A histidine on one helix of the target, a bacterial UBC core domain-containing protein, marks this binding site. Around it lie a hydrophobic loop and a second helix bearing a glutamate, an alanine and a serine.

Target sequence: MSPKVEQAIAELRASFPDCSIAVRDDNEGGAYVTVDGVSLGDGWSPSTTWVGFRITFQYPSADVYPHFVSQDLRRTNGAPLPPNMTACVFETRSAYQVSRRSNRLNAALDTAALKLHKVVCWLKEQA

The starting binder is a helical miniprotein of 77 residues: SRDAFFERTLAEAQFSEETAEAFRALVAQLSDEEIEEIARSLLRGEPIPAIDGLSDEQKRAVRVVFAAYLRELEAQQ

Folding the sequences together gives this model.
């Protein structure tokens, strides 16, 4: 993994100390990351999920996008999922892809940890 | 405590002592309410004038630590 990708992983571990973080080297200088035990609150069933994403070797110049969540997620109120959550596979797991691209990427400031916080916050707001 | 959370997060994220010192100086000027408001602005992608004078490394530390702190506070509710 590149030094910038290693730094991103350290920041993720620091920011989500209650979560289990699995990292798989992509053998191209980046990583596949799965953050497990992410709380989404009572608007979702189950109320926790794993969140997966890839950090490429071009990071931080490349956005961390998209993110993936467990395909077993349902809205507690029974509403359909938002249209930017689409069925797919991530690292052999059934997933929903959550597509939230940075419109004005700031390579110094738009860290993998901050992007994960934003995706989690957005998911909580959909409930 | 808040300060213990900040120090642990800075260390685990491997920020330099220079960056940690600048972070502490900033936090000494802010109330708990101001820190929470900054963290919410980070998540909304809004401008944060309070940190405009910081280096990019120092701004990154604020973003990582304040977002993590807001999440920690919400988990305690």
């Amino acid at each position: 993994m590149s030094p910038k990708v290693e730094q991103a992983i350290a920041e993720l571990r620091a920011s989500f100390p209650d979560c289990s973080i699995a990292v798989r080297d992509d053998n191209e200088g980046g990583a596949y990351v799965t953050v497990d035990g992410v709380s989404l609150g009572d608007g979702w069933s189950p109320s926790t999920t794993w969140v997966g994403f890839r950090i490429t070797f071009q990071y931080p110049s490349a956005d961390v996008y998209p993110h993936f969540v467990s395909q077993d997620l349902r809205r507690t109120n029974g509403a359909p999922l938002p249209p930017n959550m689409t069925a797919c596979v991530f690292e052999t797991r059934s997933a929903y892809q959550v597509s939230r691209r940075s419109n004005r990427l700031n390579a110094a400031l738009d860290t993998a940890a901050l992007k994960l916080h934003k995706v989690v916050c957005w998911l909580k707001e959909q409930a | 405590s808040r300060d213990a959370f900040f120090e642990r997060t800075l260390a685990e994220a491997q920020f330099s002592e220079e960056t940690a010192e600048a972070f502490r100086a900033l936090v000494a000027q802010l109330s708990d309410e101001e820190i929470e408001e900054i963290a919410r602005s980070l998540l909304r992608g809004e401008p944060i004038p309070a940190i405009d004078g910081l280096s990019d490394e120092q701004k990154r530390a604020v973003r990582v630590v304040f977002a993590a702190y807001l999440r920690e506070l919400e988990a305690q509710q």

Binder helix 4 runs across the site, meeting the target's histidine, H117, and its glutamate, E11, while binder helix 1 covers target A14. Every structure and effect on binding described here is computed, a judgment drawn from a model of the interface rather than a measurement.

## Design 1

G45M, K59I, R60L and V64H together are predicted to impair binding severely. The binder cannot be placed reliably, so its new contacts are unknown. R60L removes the charge that pairs with target E11, and V64H puts a ring beside that glutamate; either could contribute. The starting sequence remains the working design.

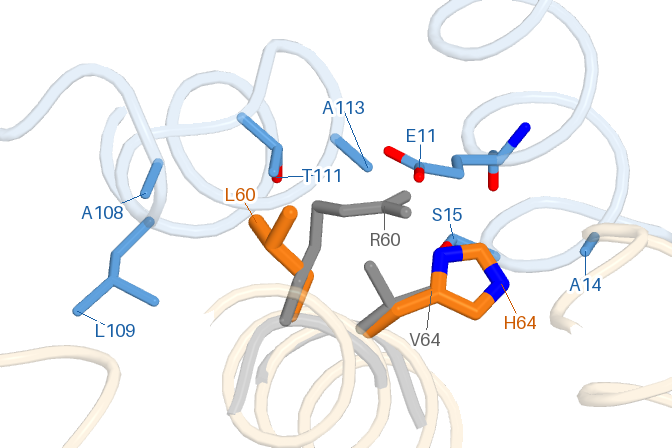
R60L and V64H are laid onto the earlier pose near target E11 and T111, with old side chains gray, new ones orange and target residues blue. Throughout, dashed lines are the polar contacts of just the one model drawn; the text follows the consensus of the predictions, so the two can differ.

## Design 2

E12T, D56I, R63W and R71T are predicted to be strongly deleterious. Again no dependable pose emerges. Binder R71 normally lies against target F16 and H117 and pairs with D18. Threonine lacks that reach and charge, though its share of the loss cannot be separated.

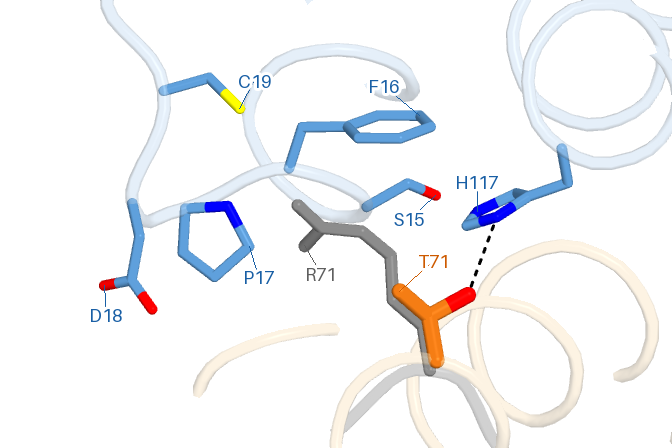
R71T is shown near target F16, D18 and H117.

## Design 3

V64Y alone is predicted to weaken binding greatly. Valine sits against target E11, and with tyrosine the model finds no convincing arrangement. As histidine here also belongs to a poor design, the space probably cannot hold a ring.

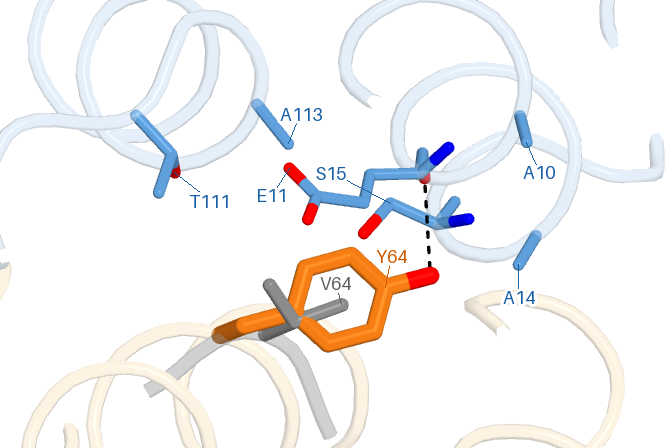
V64Y appears beside target E11, A14 and S15.

## Design 4

E12T with R63Y is predicted to improve binding, and both enter the working design. Threonine keeps the contact with target A14 and adds R13. Tyrosine reaches target L114 as well as L109, and an aromatic ring plausibly suits these leucines better than a charged chain. Either substitution could supply the gain.

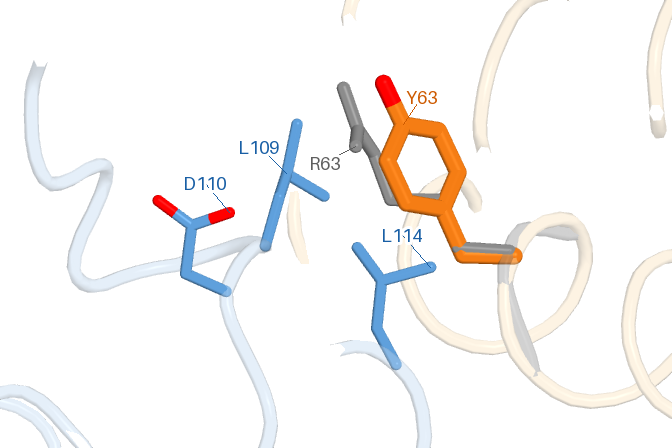
R63Y is shown with target L109 and L114.

## Design 5

T9F and R71N are predicted to impair binding sharply. Phenylalanine adds contact with target S15, but asparagine gives up target F16 and D18 while gaining a hydrogen bond to K124. Binder R60 also loses its salt bridge to target E11. The losses seem to outweigh the additions.

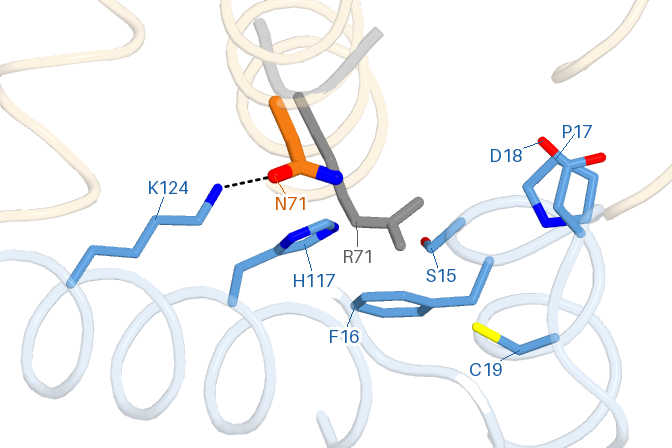
R71N appears among target F16, D18, H117 and K124.

## Design 6

R71E is predicted to be highly deleterious. Glutamate forms a salt bridge with target K124 but leaves F16, H117 and D18. A new charge pair apparently cannot replace that packing.

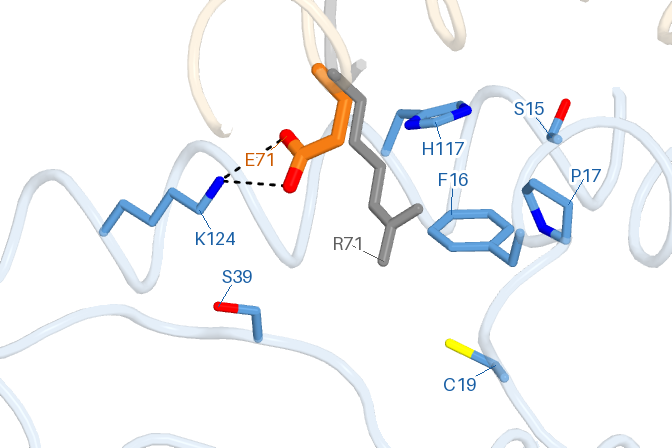
R71E is shown near target F16, H117 and K124.

## Design 7

R71Y is predicted to strengthen binding and is carried forward. Tyrosine retains target F16 and H117, adds V120 and S39, and hydrogen-bonds to the S39 backbone. The salt bridge with target D18 disappears, suggesting that filling this largely nonpolar patch matters more than charge.

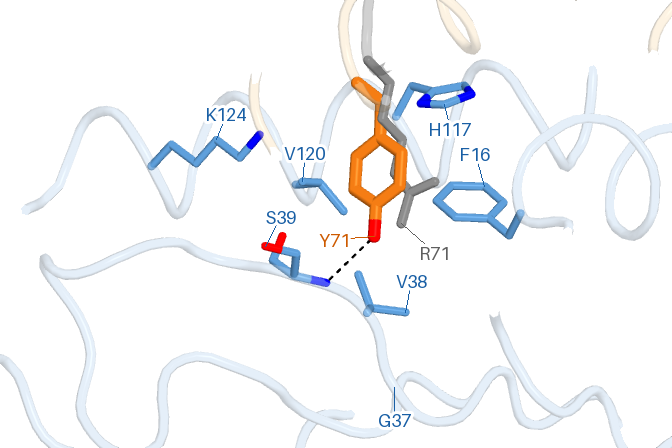
R71Y appears with target F16, S39, H117 and V120.

## Design 8

A13G is predicted to weaken binding. The alanine's contact with target E11 is lost, although the glycine backbone hydrogen-bonds to target Q7 and binder F15 now meets target E11. Glycine may also loosen the end of binder helix 1.

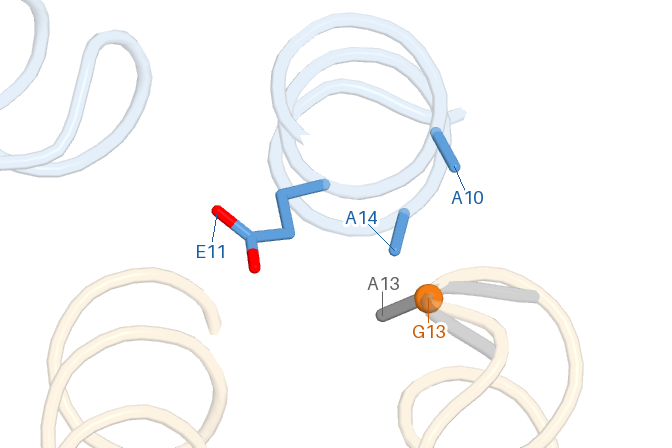
A13G is shown beside target A10, E11 and A14.

## Design 9

L42R and A68L are predicted to impair binding heavily, leaving no trustworthy pose. Binder L42 only grazes target L114 and K118, whereas binder A68 rests on target S15. A larger side chain at 68 may crowd the serine, but the pair leaves the cause open.

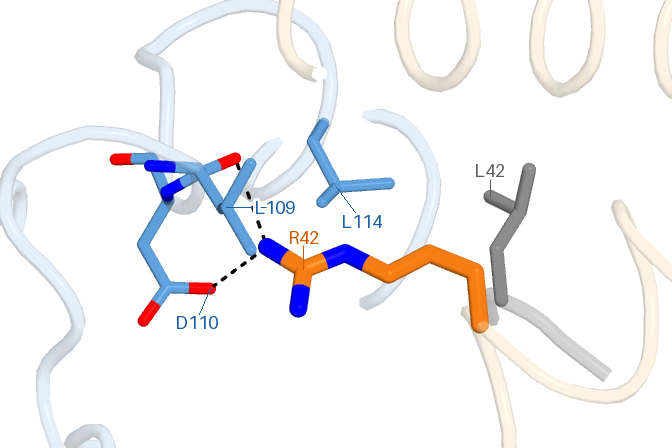
L42R appears near target L109 and L114.

## Design 10

A11E, A13G, Q14G and A67L are predicted to be beneficial, and all join the working design. The first three positions now make little or no target contact, while leucine, like the alanine before it, lies on target H117. Elsewhere, binder F15, L43 and K59 gain contacts with target E11, C121 and L109, respectively. Since A13G alone is unfavorable, its companions presumably compensate, perhaps through leucine's larger surface.

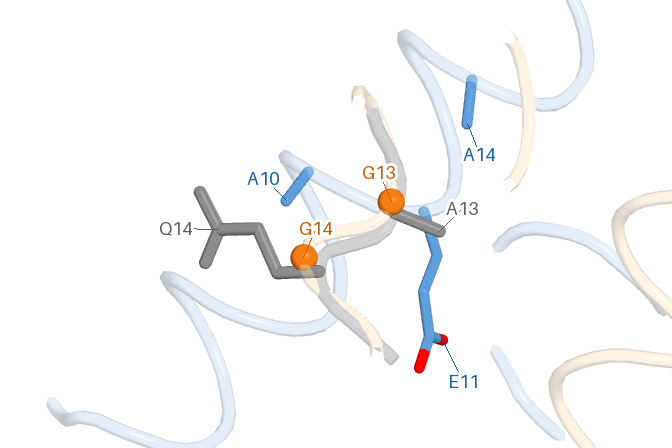
A13G and Q14G are shown with target A10, E11 and A14.

## Design 11

T9A is predicted to be neutral and is not kept. Alanine draws away from target A14, and binder R60 loses a hydrogen bond to the target A108 backbone. Neither contact appears essential.

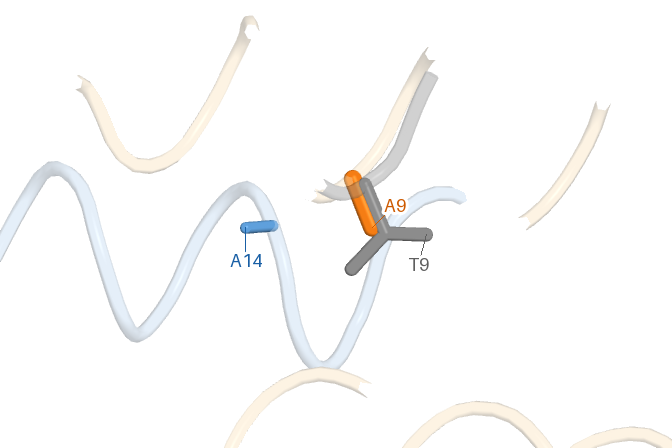
T9A appears next to target A14.

## Design 12

S41A, Y63R, Y71A and E74R are predicted to weaken binding greatly. Binder position 41 stays clear of the interface, but Y63R lets go of target L114, Y71A empties the patch around target F16 and V120, and E74R breaks a salt bridge with target K124. Removing the tyrosines is a likely cause, though the charge reversal may add to it.

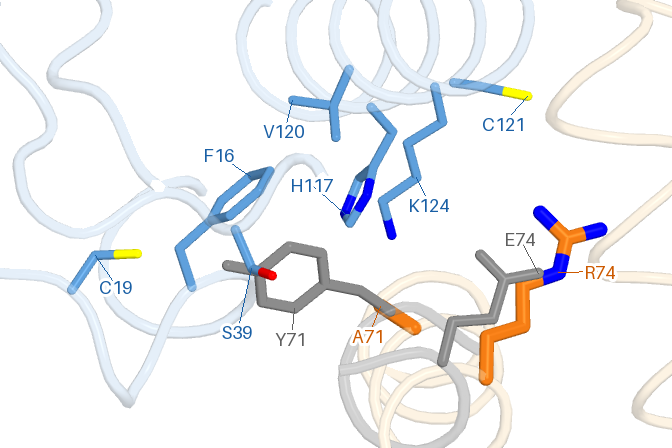
Y71A and E74R are shown near target F16, H117, V120 and K124.

## Design 13

The combination L43Q, D56M, R60N and Y63M is predicted to be strongly deleterious. D56M preserves contact with target A108, but L43Q loses target H117 and K118, and Y63M loses target L114. Short, neutral asparagine at 60 forms neither the salt bridge to target E11 nor the hydrogen bond to A108. Several of these losses may share responsibility.

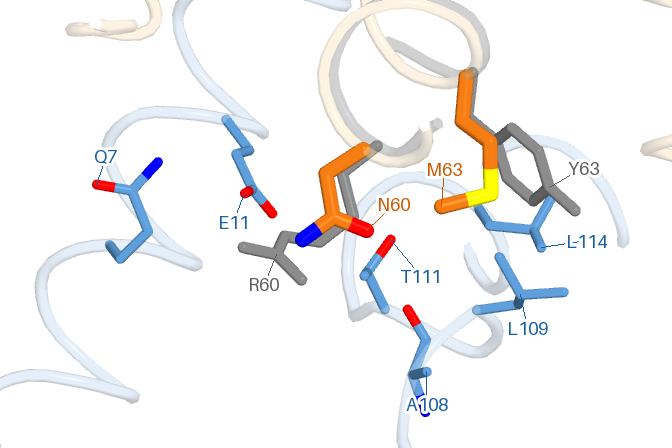
R60N and Y63M appear with target E11, A108, L109 and L114.

## Design 14

L42P, L43F, A68V and A75I are predicted to impair binding severely. The complex is too uncertain to read. Proline could distort binder helix 3, next to where L43 meets target H117, and valine adds bulk against target S15.

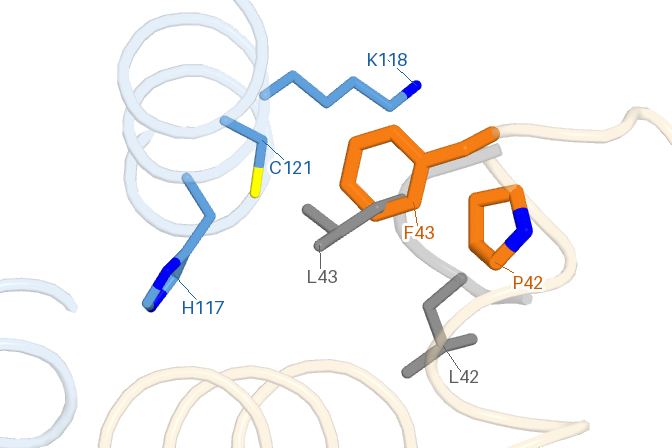
L43F and L42P are shown near target H117, K118 and C121.

## Design 15

T12I, Q29G, I35V and E72R are predicted to leave binding about the same, and none is retained. Isoleucine at 12 keeps target R13 and A14, and binder positions 29 and 35 lie outside the interface. E72R turns a like-charge encounter with target D18 into a salt bridge, while binder F15 loses target E11. Better charge pairing brings no net gain in this combination.

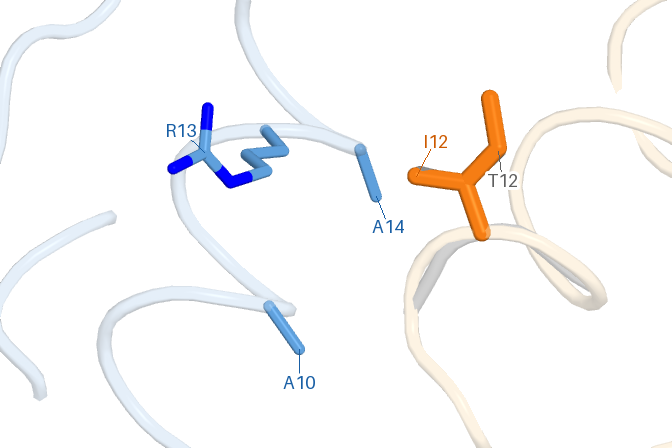
T12I appears beside target R13 and A14.

## Design 16

T9N with F15R is predicted to weaken binding sharply. Asparagine still touches target A14, and arginine replaces phenylalanine's packing against target E11 with a salt bridge. Binder V64 loses target A14, hinting at a disturbed fit, but the contacts do not fully explain so large a drop.

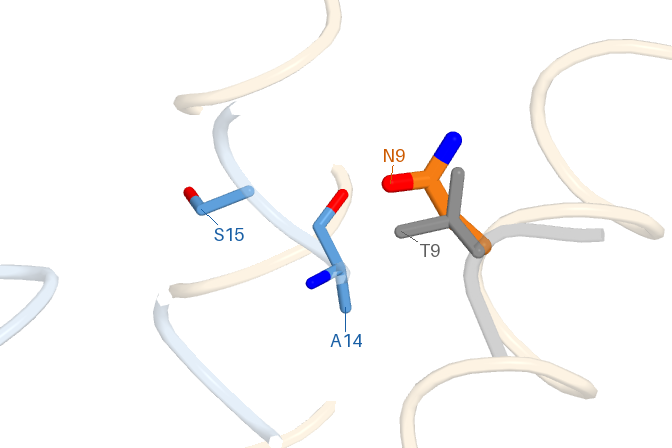
T9N is shown with target A14 and S15.

## Design 17

I35V by itself is predicted to be neutral. Neither side chain makes lasting contact with the target, and the working design keeps isoleucine.

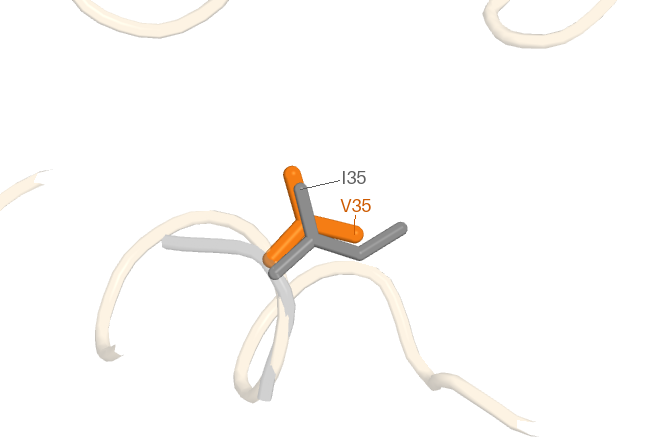
I35V is shown with no target residue close enough to draw.

## Design 18

E36Q is predicted to have little effect on binding and is not adopted. This binder position is also outside the interface, which probably explains why its charge is dispensable.

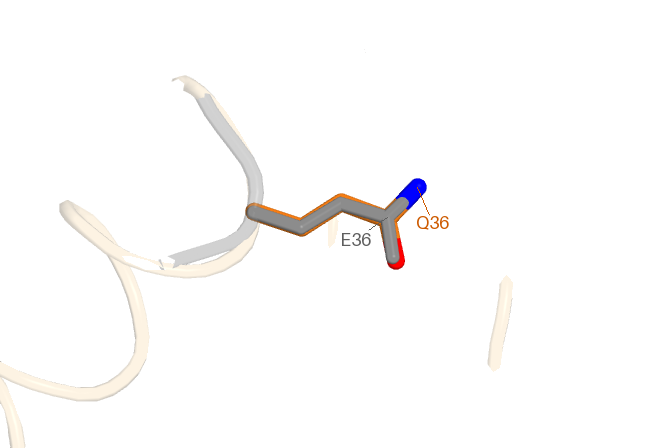
E36Q appears without any nearby target residue.

## Design 19

L43F is predicted to be highly deleterious. Phenylalanine keeps target H117 and K118 but loses C121, and binder V64 comes away from target A14 and S15, breaking its backbone hydrogen bond to the serine. The ring may shift the whole binder, spreading the damage beyond its own position.

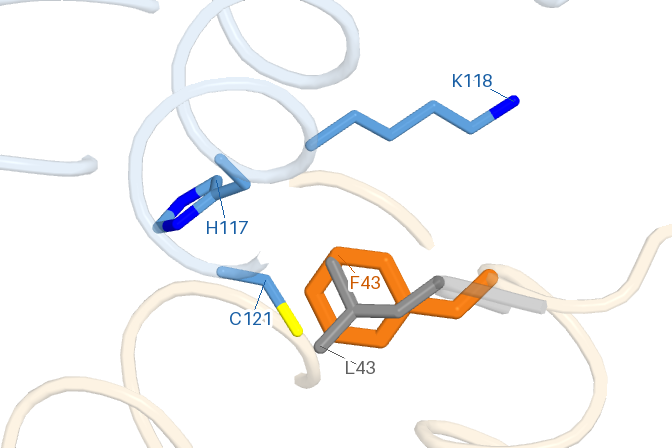
L43F is shown against target H117, K118 and C121.

## What the target wants

Design 10 is the best overall and is predicted to bind far better than the start. It carries A11E, E12T, A13G, Q14G, R63Y, A67L and R71Y.

Final sequence: SRDAFFERTLETGGFSEETAEAFRALVAQLSDEEIEEIARSLLRGEPIPAIDGLSDEQKRAVYVVFLAYLYELEAQQ

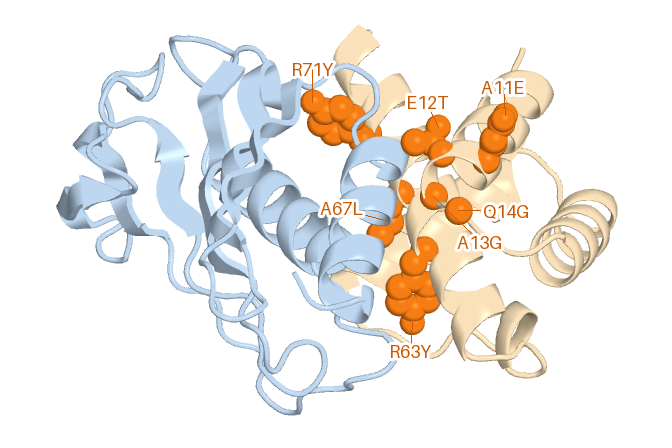
The final complex shows the target in pale blue and the binder in pale orange, with side chains that differ from the start as orange spheres.

The predictions most clearly favor tyrosine at binder position 71, covering target F16, H117 and V120 and bonding to the S39 backbone; leucine at 43, against target H117, K118 and C121; and a compact valine at 64, over target E11, A14 and S15.

On the weaker evidence of combined substitutions, they favor binder Y63 on target L109 and L114, binder R60 and F15 at target E11, binder L67 on target H117, and a small binder A68 beside target S15. They argue against rings at binder positions 43 and 64, short or acidic residues at 71, and giving up close packing to gain a salt bridge.